# Redesigning a nanobody against an actinomycete helix-turn-helix protein

The target is a helix-turn-helix domain-containing protein from Actinomycetes.

Target sequence: MSGPTAGWRPDPLLTIDDVAAWLGKPKNTLYAWHSRGKGPRAIRVGNTLRYRRSEVDAWLDSHTDPER

Starting nanobody, numbered sequentially: QVQLVESGGGSVQAGGSLRLSCAASGSISDFGLIGWYRQAPGKQRELVAAILKSGTILYADFVKGRFTISRDNAKNTVYLQMNSLKPEDTAVYYCKATPISSDDYSEAYYYWGQGTQVTVSS

Folding the sequences together gives this model.
Amino acid sequence: MSGPTAGWRPDPLLTIDDVAAWLGKPKNTLYAWHSRGKGPRAIRVGNTLRYRRSEVDAWLDSHTDPER
Amino acid sequence: QVQLVESGGGSVQAGGSLRLSCAASGSISDFGLIGWYRQAPGKQRELVAAILKSGTILYADFVKGRFTISRDNAKNTVYLQMNSLKPEDTAVYYCKATPISSDDYSEAYYYWGQGTQVTVSS
Repeated sequence: MSGPTAGWRPDPLLTIDDVAAWLGKPKNTLYAWHSRGKGPRAIRVGNTLRYRRSEVDAWLDSHTDPER
Repeated sequence: QVQLVESGGGSVQAGGSLRLSCAASGSISDFGLIGWYRQAPGKQRELVAAILKSGTILYADFVKGRFTISRDNAKNTVYLQMNSLKPEDTAVYYCKATPISSDDYSEAYYYWGQGTQVTVSS
């Protein structure tokens, strides 16, 4: 059993503003993706969306975008 | 308009170190993202390291602890300390800044520096 690589790395919750800046997309695009079950997996915290850094990475790995 | 000026590139032997600097013409605390991308010949530009407004730091998986991004707000400068350099790190390194969007619908502007060449010989 290899050591858990994910257990020693920070996996902060990012805001939708952080993810928008990271992906270079308007927040409305991220909201639309979420409502359609697309884009990085989001976590609803109260009235806001939050994203684990690891989920954004996983989405990017599976959705190679020439503009990323 | 924002201007980004990179410096610190050059040639180094494998295992060596370089420190890149990116001087910005605006406050870097006003950006949603500021950081470093690289492009090797024939490849797409890829993230190396970035600092988000929240203070969260992103590193690409290939960095594996070898690079450290930092910033000096008083100098409006972001740095990339690159240690244990490998030939596959050879690329043009670009500073990128993305302003915080003022609304939910606008595409983000991207500001890029002109790039600085890093060449790592085996």

All structures and binding outcomes here come from a prediction model, not from measurement.

## Step 1: L52→N/S106→D

The binder's L52, in CDR2, rests against target L14 and D18, while S106 in CDR3 grazes target P26. The modelled interaction gets weaker, and the starting design remains the incumbent. No reliable pose emerges. Losing a nonpolar partner for L14 may be responsible, but the two replacements cannot be separated.

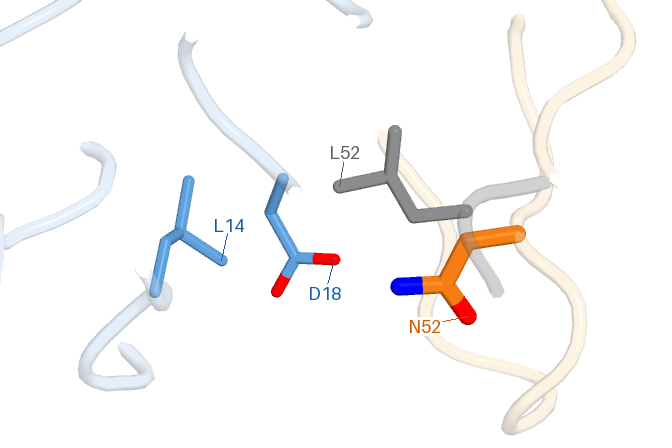
L52→N overlaid on the earlier pose near target L14 and D18, with the old side chain gray, the new one orange and target residues blue. Only one of the repeated predictions is pictured each time, with dashes for its possible hydrogen bonds; the text counts only contacts that most of the models share.

## Step 2: T56→V/I100→L

The binder's T56 (CDR2) contacts target L14, and I100 (CDR3) has no consistent partner. The pair is computed to be favorable and is carried forward. V56 touches target P12 as well as L14, L100 reaches target D17, and binder S54 gains a backbone hydrogen bond to D18. Exchanging a hydroxyl for a methyl plausibly suits the nonpolar P12 and L14, though either replacement could account for the gain.

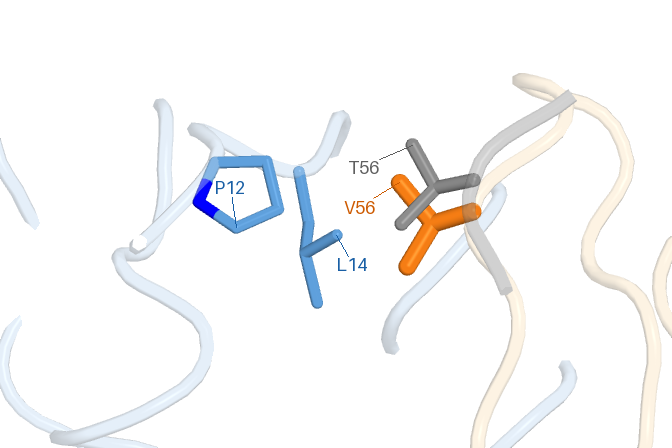
T56→V beside target P12 and L14.

## Step 3: L52→R

This time the binder's L52, which lies on target L14 and D18, changes alone. The variant is a far poorer predicted binder and is dropped. Arginine could in principle pair with D18, but the model finds no convincing pose. A long, charged side chain probably cannot reproduce leucine's compact fit against L14.

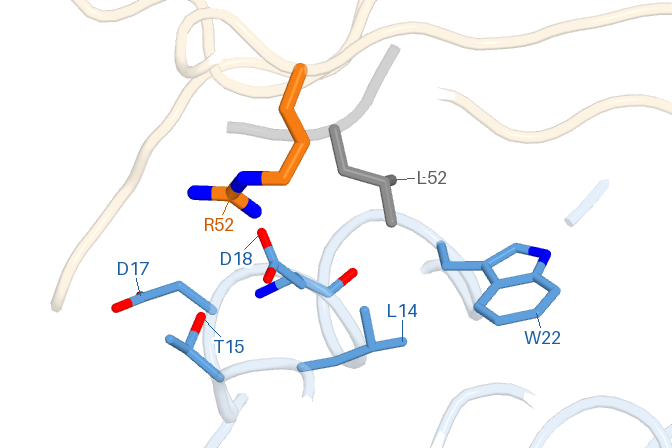
L52→R overlaid on the earlier pose, near target L14, D18 and W22.

## Step 4: L58→H/Y110→W

The binder's L58 (CDR2) sits against target W22 and R53. Its Y110 (CDR3) contacts target G24 and hydrogen-bonds to that residue's backbone. The variant comes out far behind in the prediction, so the incumbent stays. Its placement is uncertain. Histidine may be too polar beside W22, or tryptophan too bulky at G24.

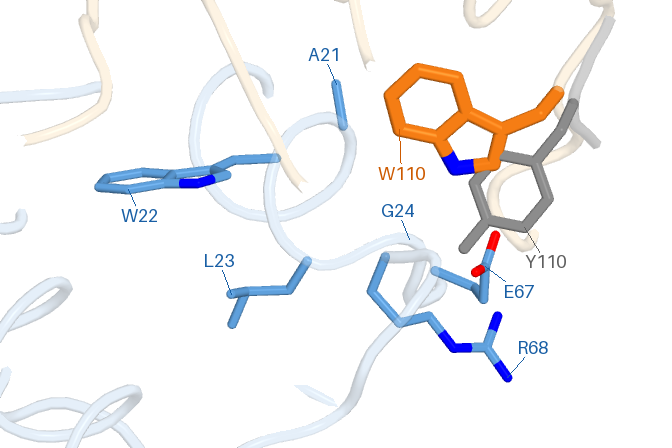
Y110→W overlaid on the earlier pose, near target W22, L23 and G24.

## Step 5: K53→G/T98→V

In the binder, K53 (CDR2) only brushes target D18, and T98 (CDR3) lies on A21 in the same target helix. The modelled interaction gets stronger, making this the new incumbent. Both positions keep their partners, so the contacts do not explain the gain. Valine may match alanine's methyl group better, but glycine could also contribute.

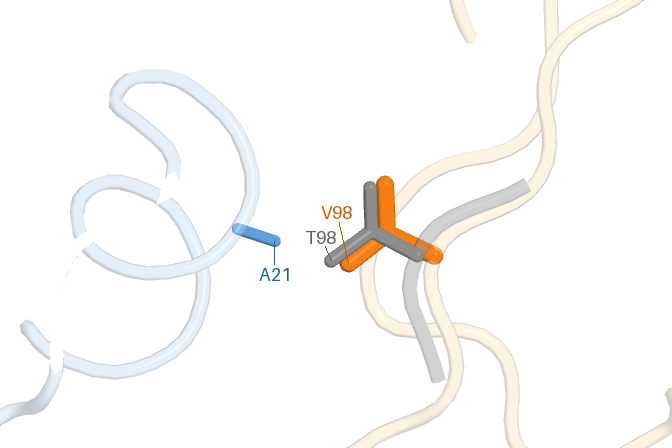
T98→V against target A21.

## Step 6: G53→R/K96→Y

The binder's G53 makes marginal contact with target D18, and K96, at the base of CDR3, has no steady partner on the target. These replacements are predicted to be severely damaging and are discarded. R53 of the binder still only skims D18, and Y96 finds no partner. The contacts leave this loss unexplained.

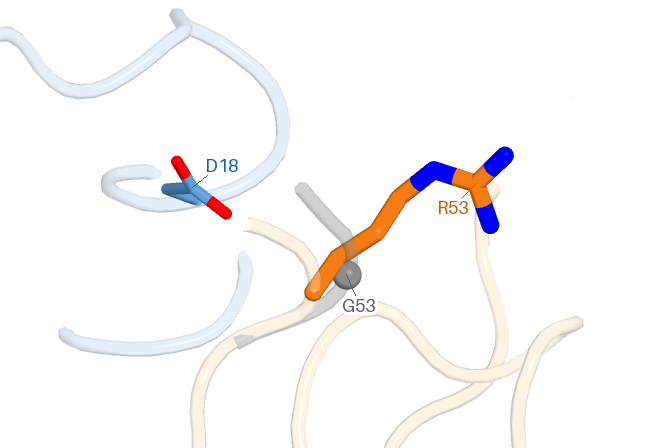
G53→R near target D18.

## Step 7: D103→Y

The binder's D103, in CDR3, lightly touches target K27. The replacement is computed to be strongly unfavorable and is not kept. Tyrosine settles against target A20, A21 and P26, and the pose shifts. Binder D61 gains a salt bridge to target R9, but binder D104 loses its packing on K27 and its backbone hydrogen bonds with K27 and N28. The new contacts apparently cannot make up for that lost pairing.

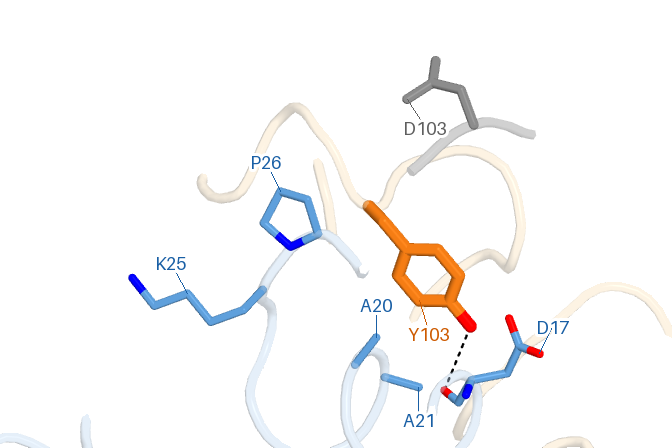
D103→Y near target A20, A21 and P26, with the old binder overlaid on the new pose.

## Step 8: L33→I/E107→K

The binder's L33 (CDR1) nestles against target A21 and W22, and E107 (CDR3) rests on target P26. The modelled interaction gets much weaker, and the incumbent stands. No dependable pose is found. Isoleucine branches closer to the backbone and may fit poorly, or lysine may be repelled by target K25 and K27.

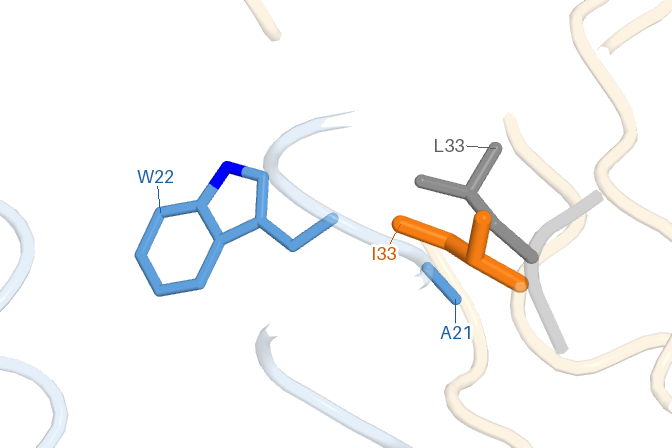
L33→I beside target A21 and W22.

## Step 9: S54→I

The binder's S54, in CDR2, hydrogen-bonds to target D18 through both its side chain and its backbone. With isoleucine, the design falls far behind in the prediction and is set aside. The model cannot place it with confidence. Removing the hydroxyl and pushing nonpolar bulk toward a carboxylate is the likely cause.

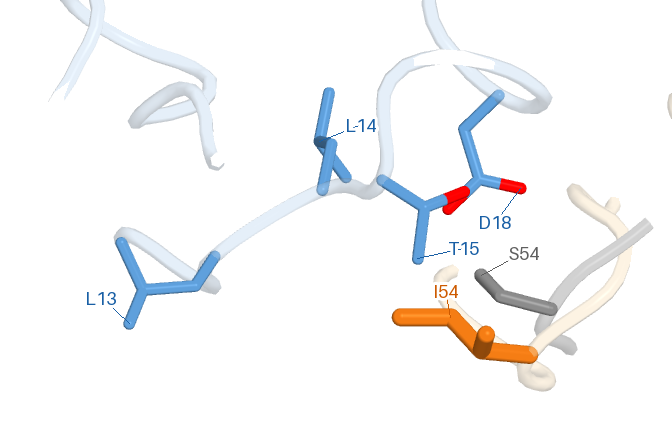
S54→I near target L14, T15 and D18.

## Step 10: L52→S

The binder's L52, still against target L14 and D18, now becomes a small polar residue. This is predicted to be highly damaging, so leucine stays. Again there is no trustworthy pose. Since both serine and arginine fare badly, the position seems to need a medium-sized hydrophobic side chain.

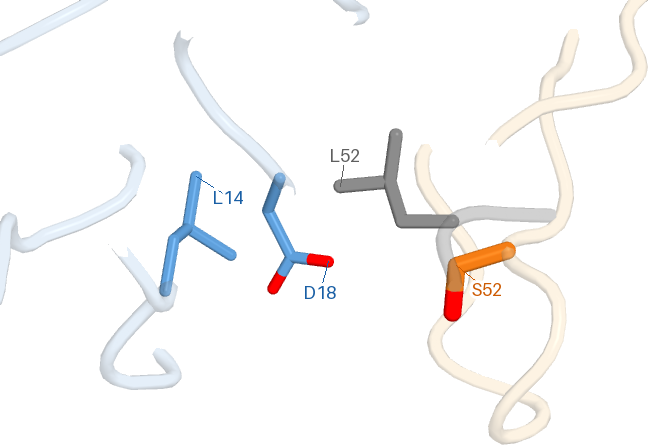
L52→S overlaid on the earlier pose, beside target L14 and D18.

## Step 11: A108→P

The binder's A108, in CDR3, makes no lasting contact with the target. Proline is predicted to be advantageous and joins the incumbent. Its ring lies against G24 and K25 in a target loop. It probably helps by adding contact surface, and may also stiffen CDR3 in a suitable shape.

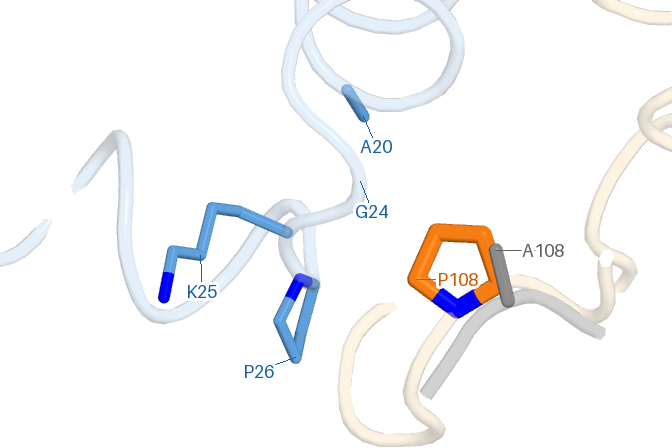
A108→P beside target G24, K25 and P26.

## Step 12: Y110→L

In the incumbent, the binder's Y110 leans on target G24. The leucine variant is a better predicted binder and is carried forward. L110 only just reaches G24, so added contact does not explain the result. A smaller side chain may sit more comfortably now that binder P108 occupies the same loop.

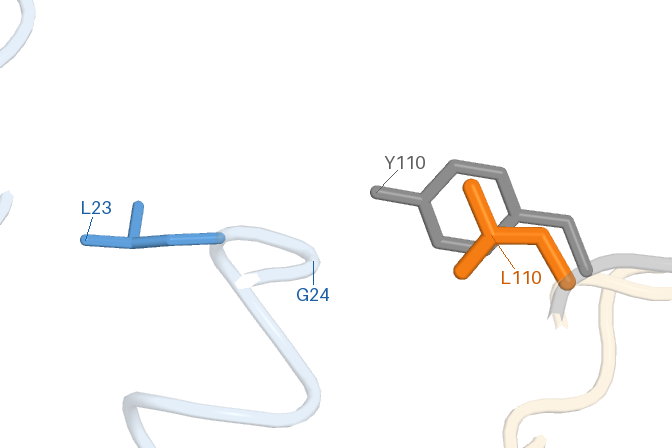
Y110→L near target L23 and G24.

## Step 13: S106→R/L110→Q

The binder's S106 and L110 graze target P26 and G24, respectively. Predicted binding is about the same, and the incumbent is retained. R106 and Q110 make equally faint contacts, which suggests that both lie at the rim of the interface.

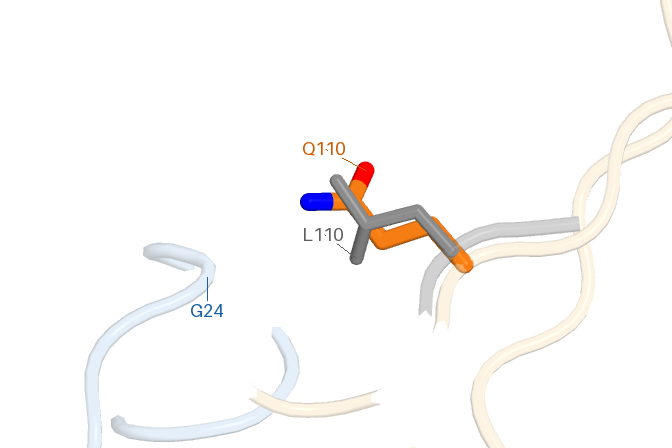
L110→Q near target G24.

## Step 14: S106→R/E107→D

Both binder positions face target P26, with S106 brushing it and E107 resting on it. The pair is computed to be neutral and is not adopted. R106 remains peripheral, D107 keeps the P26 contact, and binder G53 gains a backbone hydrogen bond to target D18. A shorter acid seems sufficient at 107, and the added bond brings no evident net benefit.

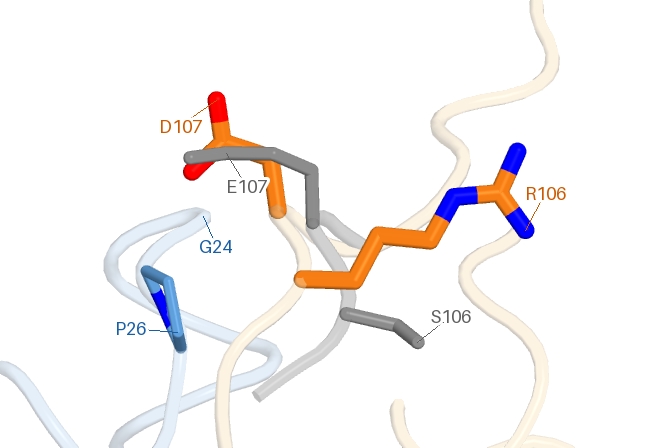
E107→D/S106→R near target G24 and P26.

## Step 15: L110→Q

The binder's L110, at the edge of target G24, is replaced on its own. The variant comes out level in the prediction, so the incumbent keeps leucine. Glutamine touches G24 just as lightly. The earlier gain at this position therefore probably owes more to removing tyrosine than to leucine's hydrophobicity.

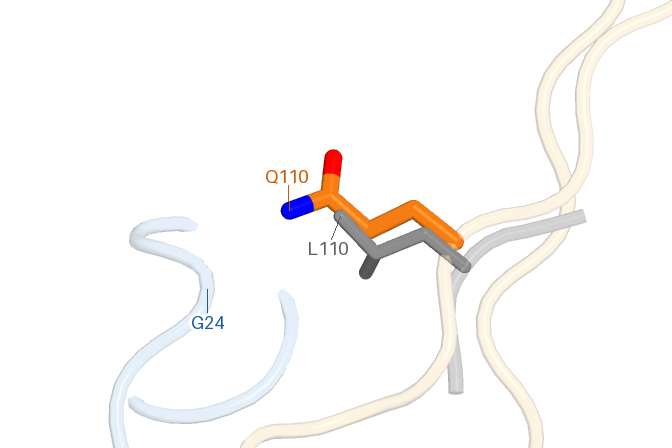
L110→Q alone, beside target G24.

## Step 16: S54→T

The binder's S54, hydrogen-bonded to target D18, gains a methyl group. The result is a much poorer predicted binder, and serine stays. Threonine keeps the side-chain bond and presses against D18, but its backbone bond disappears. The pose shifts, and binder Y59 loses its backbone hydrogen bond to target R53. Together with the isoleucine result, this suggests there is little room for a branched side chain.

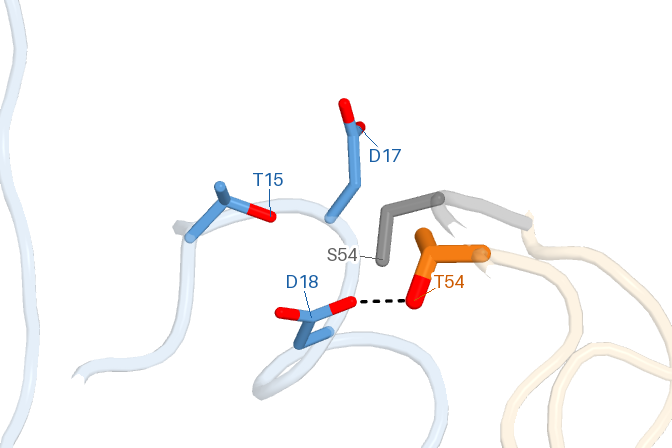
S54→T near target T15, D17 and D18.

## Step 17: E107→M

The binder's E107 lies against target P26. Methionine is predicted to be tolerated, with no real gain, and the incumbent is unchanged. M107 keeps the P26 contact, so this position appears to contribute through packing and not to need a negative charge.

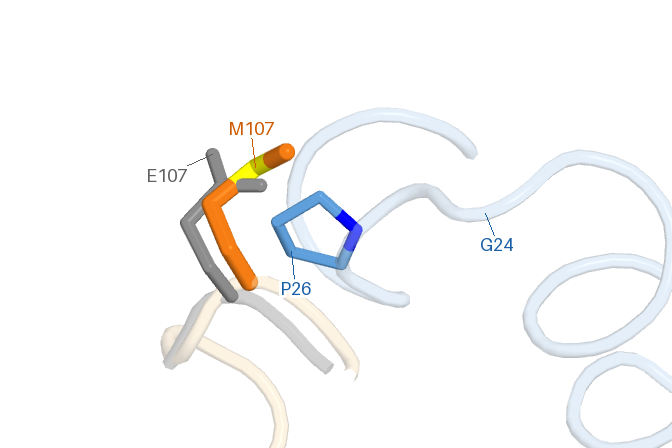
E107→M near target G24 and P26.

## The resulting design

The best design is the incumbent from step 12, carrying K53→G/T56→V/T98→V/I100→L/A108→P/Y110→L. It is a far better predicted binder than the starting nanobody, although confidence in its modelled interface is only moderate.

Final sequence: QVQLVESGGGSVQAGGSLRLSCAASGSISDFGLIGWYRQAPGKQRELVAAILGSGVILYADFVKGRFTISRDNAKNTVYLQMNSLKPEDTAVYYCKAVPLSSDDYSEPYLYWGQGTQVTVSS

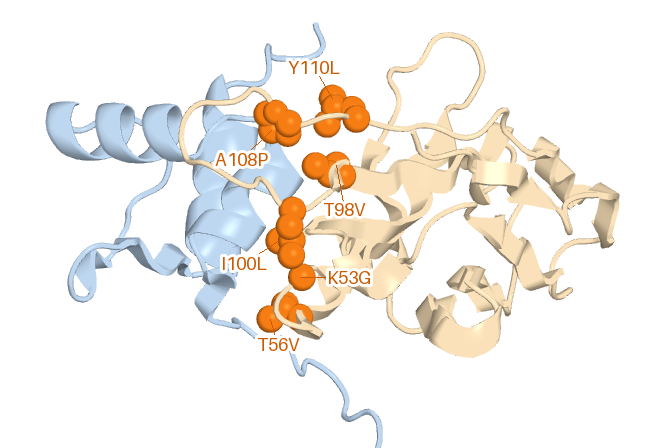
The final complex, with the target pale blue, the binder pale orange and side chains that differ from the start as orange spheres.

## What this target wants from a binder

The predictions favor compact nonpolar side chains over target P12, L14, A21 and W22. Binder L52 on L14 is the clearest case. L33, V56, L58 and V98 complete this surface, with L100 beside target D17, though these five were only changed in pairs.

They also favor keeping the polar anchors in place: a small, unbranched S54 at target D18, the backbone of binder Y59 at target R53, and binder D104 pairing with the backbone of target K27 and N28 while forming a salt bridge to K27. Binder Y105 adds packing on N28.

Along the target loop from G24 to P26, the model prefers proline at binder position 108 and a medium-sized, nonaromatic residue at 110. Positions 106 and 107 look more forgiving.

The replacements to avoid, by these predictions, are polar or charged residues at binder position 52, branching at 54, and a large aromatic at 103, where new contacts come at the expense of the backbone pairing next door.